The target was a bacterial transcriptional regulator of the Fur family.

Target sequence: MINYTDELRRHNLKATPQRLAISNALHSCGHINIDTLYELMLKKFASISLATIYKNVHLMLENSYIQEVKIPQSKTVYELTKTYHSHLVCTKCGEVEDIKLNMKPILSEVNSNSSFEISKTDVVLSGTCKNCQ

Starting nanobody, numbered sequentially along the chain: QVQLVESGGGLVQAGGSLRLSCAASGYSFSDYPMGWFRQAPGKEREGVAAMNASESLALYADSVKGRFTISRDKGKNTVYLQMDSLKPEDTATYYCAALEITEDQELHIHWGQGTQVTVSS

Co-folded model of the target and the binder:
């Protein structure tokens, strides 16, 4: 059983019914854009306002409880903050799949060709998923 | 203190376009999320669009998705609403809003005066 109440509080967020519902939607879907999240929230909270959805997502981002996954030529999706991983994106259907990559060889190549100190890596690979082949 | 002044409203035929502008004054425009709301006669004020300060998050009401686009210009302290494919149902007073989120995680909305948009069939 996942206790989102404690996880929200660890990120300096009050555990409200709306934030618990957002947490559950992100867990169930894995990656979701803001429009789909709003539609799901309206089903659970018929009178929830656009401003309230915006407020909660903004606060969750600001406190690193969720993070953005920027996808080339597509809407940004959101996920619960996790350990490092990369993303595969289907250009046909928009499906997003998590993948762990060994970044050591890539960073070694960067270090051989640059004196940059790398503080963050962000990898998104676009292609065609199995269902769209 | 934030002051918001809308402009660009008017009368337009169905299928037409309008661009609303909101000039912000005060020290906090660049820090606030901004939004557009509307209120038709006899109805409650409803959110139309919102956008964060970094412009990475934009949210639209279902009734306007694909037709309306929120944007902002931090250099001019201005937020815009491009309204395309207008319908008579879009007739309302449109309000610019600055969406202050307080330290206790509550929403405080700073409202503009409103600009009338009338869409004739």
């Amino acid at each position: 059983m996942i206790n989102y109440t404690d996880e929200l509080r660890r990120h300096n967020l009050k555990a409200t019914p709306q934030r618990l519902a957002i947490s559950n939607a992100l867990h169930s879907c894995g990656h979701i854009n803001i429009d789909t999240l709003y539609e799901l929230m309206l089903k659970k909270f018929a009178s929830i306002s656009l401003a309230t959805i915006y407020k909660n997502v903004h606060l969750m981002l600001e406190n690193s409880y969720i993070q953005e996954v920027k996808i080339p030529q597509s809407k940004t999706v959101y996920e619960l903050t996790k350990t490092y991983h990369s993303h595969l994106v289907c250009t046909k259907c928009g499906e997003v799949e998590d993948i762990k990559l060994n970044m050591k060889p890539i960073l070694s190549e960067v270090n051989s060709n640059s004196s940059f100190e790398i503080s963050k890596t962000d990898v998104v690979l676009s292609g065609t998923c199995k269902n769209c082949q | 203190q934030v002051q918001l002044v809308e402009s660009g409203g008017g009368l337009v035929q169905a299928g037409g376009s309008l661009r609303l502008s909101c000039a912000a004054s005060g020290y906090s425009f660049s820090d606030y999320p901004m939004g557009w709301f509307r209120q038709a006669p006899g109805k409650e004020r409803e959110g139309v669009a919102a956008m964060n300060a970094s412009e990475s998050l934009a949210l639209y009401a279902d009734s306007v998705k694909g037709r309306f686009t929120i944007s902002r210009d931090k250099g001019k302290n201005t937020v815009y609403l491009q309204m395309d494919s207008l319908k008579p149902e879009d007739t309302a007073t449109y309000y610019c809003a600055a969406l202050e989120i307080t330290e206790d995680q509550e929403l405080h909305i700073h409202w503009g005066q409103g600009t009338q948009v009338t869409v004739s069939s």

All structures and binding changes described here came from computation, and none was observed in an experiment.

## Mutant 1: M51W and L57Y

Both mutations fell in the binder's CDR2, where M51 only grazed target Y54 and L57 nestled against target I34, Y54, V57 and Y78. Predicted affinity was severely compromised, and the starting design stayed. No reliable binding pose emerged. Tyrosine may have been too large for the leucine's site, or tryptophan may have distorted the loop.

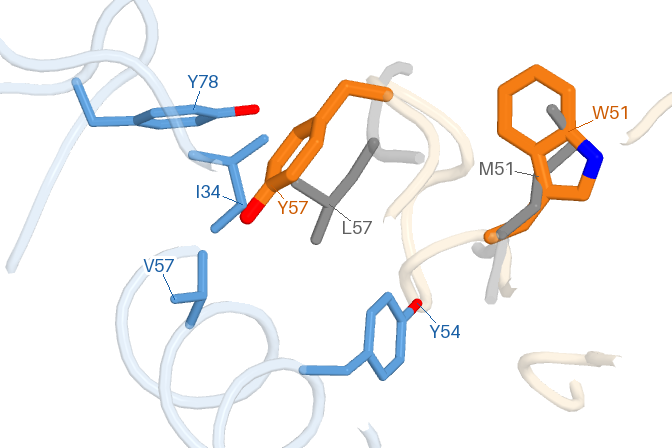
L57Y and M51W overlaid on the earlier pose by target I34, Y54, V57 and Y78, with old side chains gray, new ones orange and target residues blue. Throughout, dashed lines are the polar contacts of just the one model drawn; the text follows the consensus of the predictions, so the two can differ.

## Mutant 2: P33G and A53P

The binder's P33, in CDR1, rested on target Y54, while A53, in CDR2, had no steady partner. The change helped predicted binding greatly, and both mutations were carried forward.

G33 only brushed Y54, but P53 now lay against target H58, and binder L107 reached target K55. Binder N52 lost its backbone hydrogen bond to Y54, and binder I101 left H58. Proline may have stiffened CDR2 while offering a nonpolar surface to the histidine, and glycine may have made room around Y54. Their contributions could not be separated.

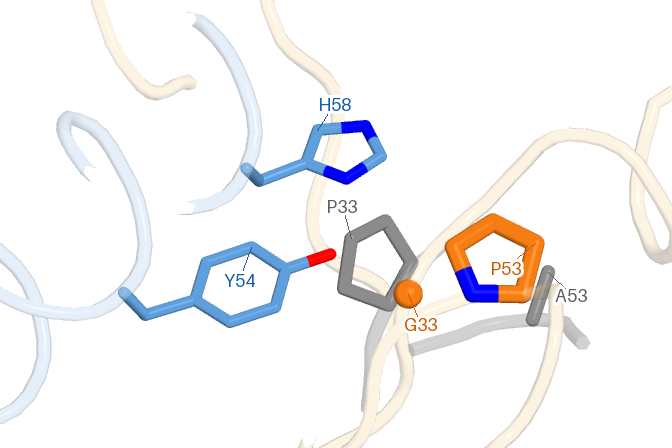
P33G and A53P beside target Y54 and H58.

## Mutant 3: D104Y and E106Q

The binder was altered in CDR3, where D104 made a backbone hydrogen bond to target K14 and E106 formed a salt bridge with target K55. Its predicted grip loosened sharply, so mutant 2 remained the best design so far. The complex could not be modelled with confidence. Removing two negative charges beside target lysines plausibly cost electrostatic attraction.

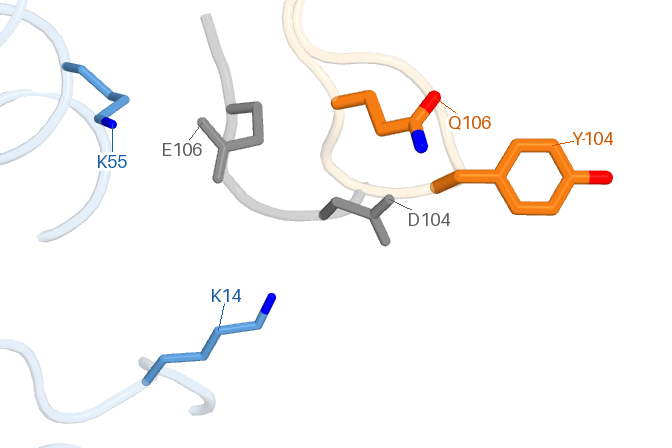
E106Q and D104Y overlaid on the earlier pose near target K14 and K55.

## Mutant 4: A50V and L59W

In the binder's CDR2, A50 touched target Y54, and L59 sat among target I34, Y38, L50, I53 and Y54. With A50V and L59W in place, predicted binding fell steeply, and the pair was dropped. The binder's placement became uncertain. Both side chains grew where packing was already close, so crowding was a likely cause, especially for tryptophan in that hydrophobic cluster.

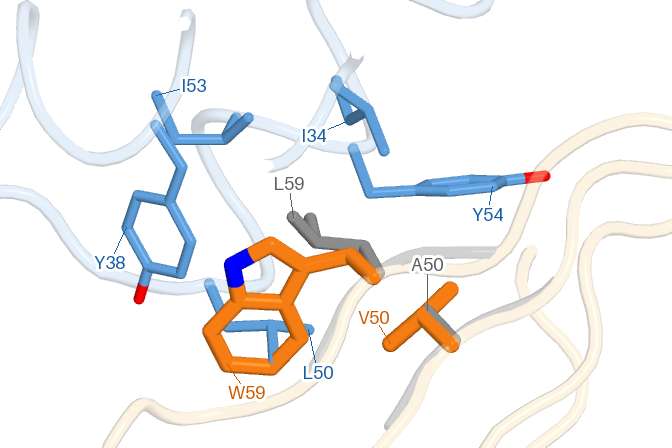
L59W and A50V overlaid on the earlier pose among target I34, Y38, L50, I53 and Y54.

## Mutant 5: L99W and Q105W

Binder L99, in CDR3, leaned on target Y54. Nearby Q105 hydrogen-bonded to target R19 and the backbone of N12 and K14, and also touched target L13, R19 and L59. When the tryptophans were introduced, the modelled interaction weakened drastically, and neither was kept. No dependable pose was found. Tryptophan cannot reproduce the donor and acceptor pattern of a glutamine amide, and its bulk may have hurt at either site.

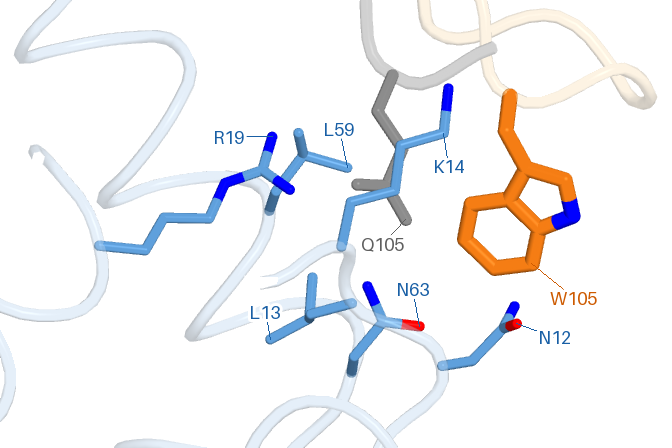
Q105W overlaid on the earlier pose near target N12, L13, K14, R19, L59 and N63.

## Mutant 6: P53N and L107G

The binder's P53 lay against target H58, and its L107, in CDR3, covered target A51 and K55. Putting in asparagine and glycine lowered computed affinity by a wide margin, leaving mutant 2 ahead. The model settled on no convincing complex. Both mutations removed nonpolar surface and allowed more backbone movement, which probably destabilized the contacting loops.

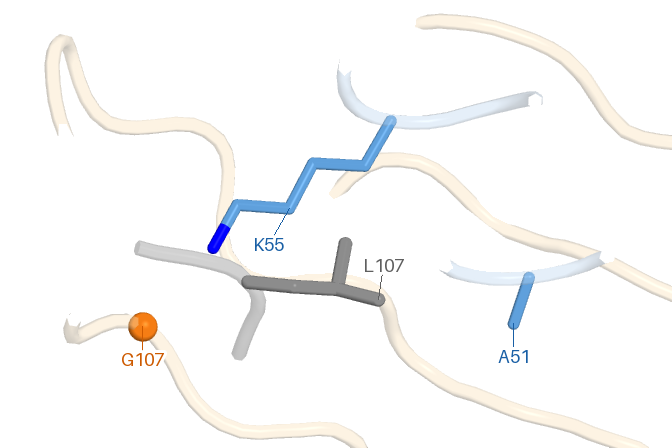
L107G beside target A51 and K55.

## Mutant 7: N52H and L57I

In CDR2, binder N52 touched target Y54, while L57 met target I34, Y54 and V57. Predicted affinity was compromised, and the mutant was set aside.

H52 kept Y54 and added packing and a hydrogen bond with target H58. I57 touched target I34 and Y78 but no longer Y54 or V57. Elsewhere, binder G33 gained a backbone hydrogen bond to Y54 and I101 regained H58, while P53 left H58, D104 lost its bond to target K14, and Q105 left target L13. The new bonds apparently did not make up for the disturbed packing.

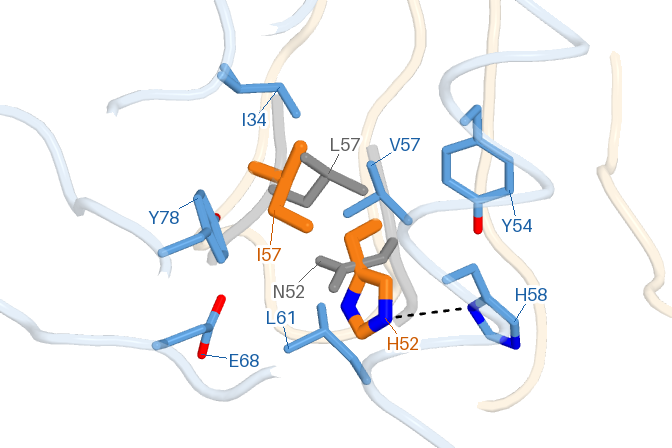
L57I and N52H among target I34, Y54, V57, H58, L61, E68 and Y78.

## Mutant 8: Y32S and L99F

Binder Y32, in CDR1, made no consistent target contact, whereas L99 rested on target Y54. The change hurt predicted binding badly and was not kept. It left no trustworthy pose to inspect. Phenylalanine may have fitted less well than leucine against Y54, or Y32 may have supported the binder's own loops.

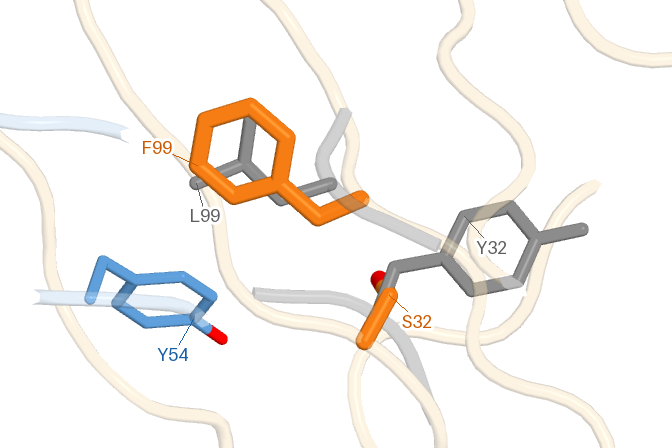
L99F and Y32S overlaid on the earlier pose near target Y54.

## Mutant 9: L59I and E103P

The binder was altered at L59, which sat among target I34, Y38, L50, I53 and Y54, and at E103, a CDR3 residue with no regular partner. Its predicted grip tightened, and this became the best design so far, carrying both mutations along with G33 and P53.

I59 kept all those neighbors except Y54, and P103 still made no steady contact. Target H58 gained a hydrogen bond from binder N52 and packing from L57 and I101, while binder S56 lost its hydrogen bond to target E68. Isoleucine may have let the binder settle closer to H58, or proline may have steadied CDR3.

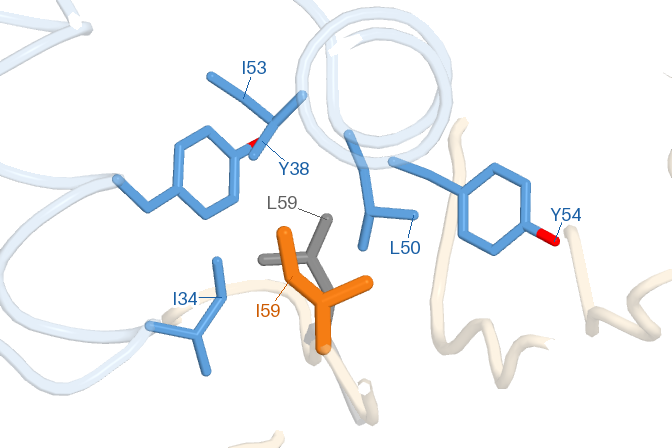
L59I among target I34, Y38, L50, I53 and Y54.

## Mutant 10: L57Q and D104A

Binder L57 now contacted target I34, Y54, V57 and H58, and D104 still made its backbone bond to target K14. With L57Q and D104A in place, predicted binding dropped far below that of mutant 9, which was retained. No credible pose was obtained. Glutamine brought a polar group to a largely hydrophobic patch. Alanine could in principle keep the backbone bond, but it removed a negative charge near K14.

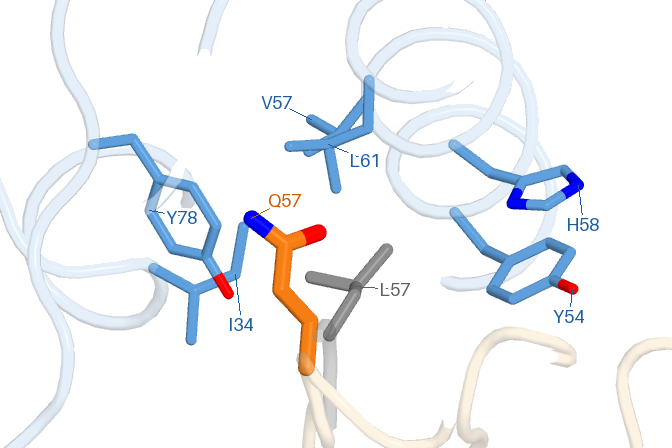
L57Q overlaid on the earlier pose near target I34, Y54, V57, H58, L61 and Y78.

## Mutant 11: S56M and L57K

In CDR2, binder S56 made a backbone hydrogen bond with target Y78, next to L57 on target I34, Y54, V57 and H58. When these mutations were applied, the computed interaction weakened greatly, and both were discarded. The binding mode was left unresolved. Burying lysine's charge against that patch was probably costly, and methionine may have been too large for the serine's position.

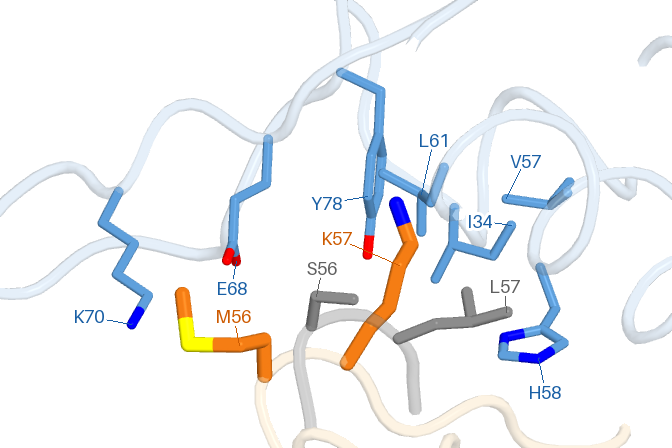
L57K and S56M overlaid on the earlier pose near target I34, V57, H58, L61, E68, K70 and Y78.

## Mutant 12: S56L and L99I

Binder S56 had its backbone bond with target Y78, and L99 lay on target Y54. Putting in S56L and L99I cut predicted affinity heavily, so mutant 9 stood.

L56 pressed against target E68, a poor partner for a nonpolar side chain, and the Y78 bond was gone. I99 still touched Y54. Binder N52 lost its hydrogen bond to target H58, P53 also left H58, and Q105 left target L13, suggesting that both loops had shifted.

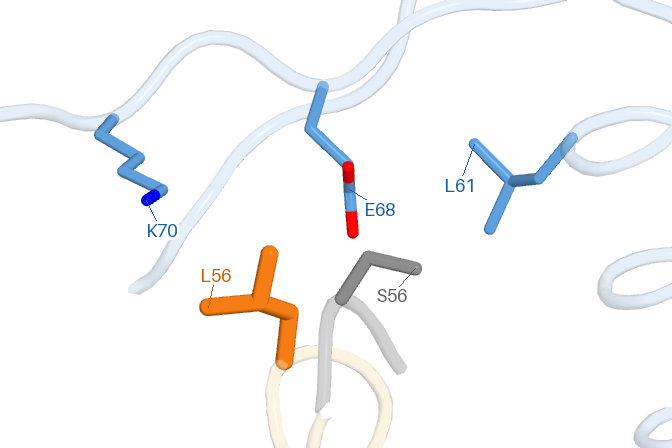
S56L near target L61, E68 and K70.

## Mutant 13: I101F and L107Y

In CDR3, binder I101 contacted target K55, H58 and L59, while L107 contacted target A51, Y54 and K55. Predicted affinity was strongly compromised, and neither mutation was adopted.

F101 added Y54 to its partners, and Y107 gave it up. Binder I59 regained Y54 and S56 again bonded to target E68, but N52 lost its hydrogen bond to H58. The larger rings may have nudged the binder out of position, though these contacts did not explain so large a drop.

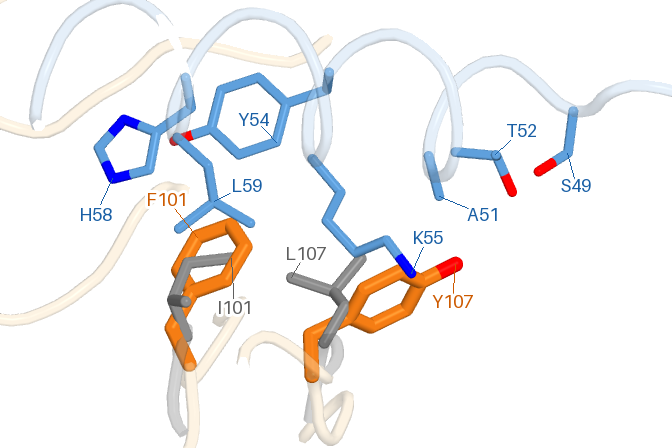
I101F and L107Y among target S49, A51, T52, Y54, K55, H58 and L59.

## Mutant 14: S56V and L57F

Binder S56 bonded through its backbone with target Y78, and L57 met target I34, Y54, V57 and H58. The change hurt predicted binding, and mutant 9 kept its place.

V56 lay against target E68 without the Y78 bond. F57 exchanged I34 for target L61, and binder N52 lost both its packing and its hydrogen bond with H58. The ring seemed to find room, but at the expense of the arrangement around it.

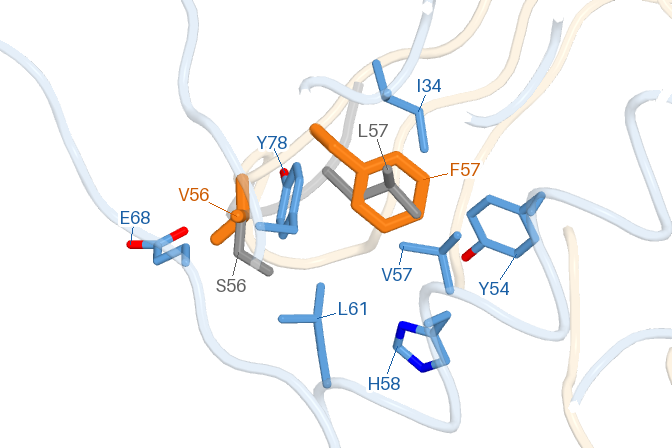
L57F and S56V among target I34, Y54, V57, H58, L61, E68 and Y78.

## Mutant 15: G33Y and S56V

The binder was altered at G33, which just skimmed target Y54, and at S56, with its backbone bond to target Y78. Its predicted grip loosened a great deal, and the pair was dropped. No pose could be assigned reliably. Since mutant 14 had held a pose with V56, the likelier cause was tyrosine at 33 crowding Y54.

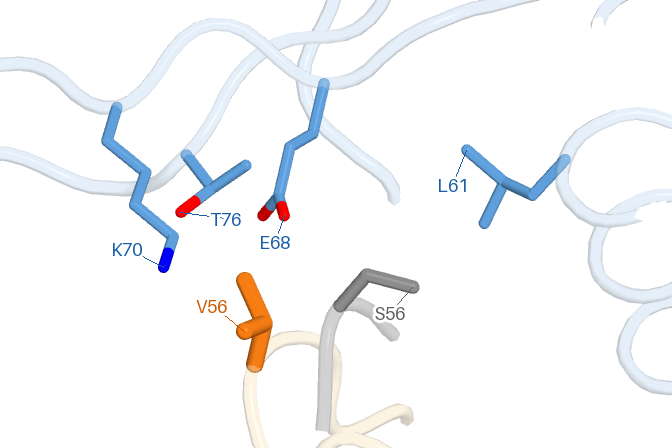
S56V overlaid on the earlier pose near target L61, E68, K70 and T76.

## What the predictions favored

Mutant 9 was the best design overall. It differed from the start by P33G, A53P, L59I and E103P, had a confidently modelled interface, and was predicted to bind far better.

Final sequence: QVQLVESGGGLVQAGGSLRLSCAASGYSFSDYGMGWFRQAPGKEREGVAAMNPSESLAIYADSVKGRFTISRDKGKNTVYLQMDSLKPEDTATYYCAALEITPDQELHIHWGQGTQVTVSS

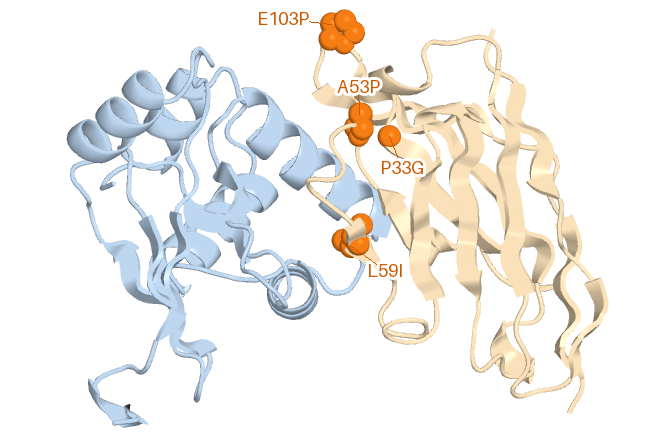
The whole final complex, with the target pale blue, the binder pale orange and side chains that differ from the start shown as orange spheres.

The predictions favored close, mostly aliphatic packing around the target helix bearing A51, Y54, K55 and H58. In the binder, that meant leucine at 57, 99 and 107, isoleucine at 101, and isoleucine at 59 against target I34, Y38, L50 and I53. Small residues suited binder positions 33 and 50 beside Y54, with proline at 53 against H58 and at 103 in CDR3. Framework F37 also rested on target A51.

The favored polar contacts ran from binder N52 to target H58, S56 to Y78, D104 to K14, and Q105 to N12, K14 and R19, with salt bridges from binder E106 to target K55 and binder K65 to target D35.

The predictions argued against new aromatic bulk at the interface, polar or charged residues at binder 57, larger nonpolar residues at 56, and removal of the acids at 104 and 106. Even isoleucine in place of leucine at 57 or 99 appeared only in mutants with weaker predicted binding. Because all mutations came in pairs, these preferences for individual positions remained inferences.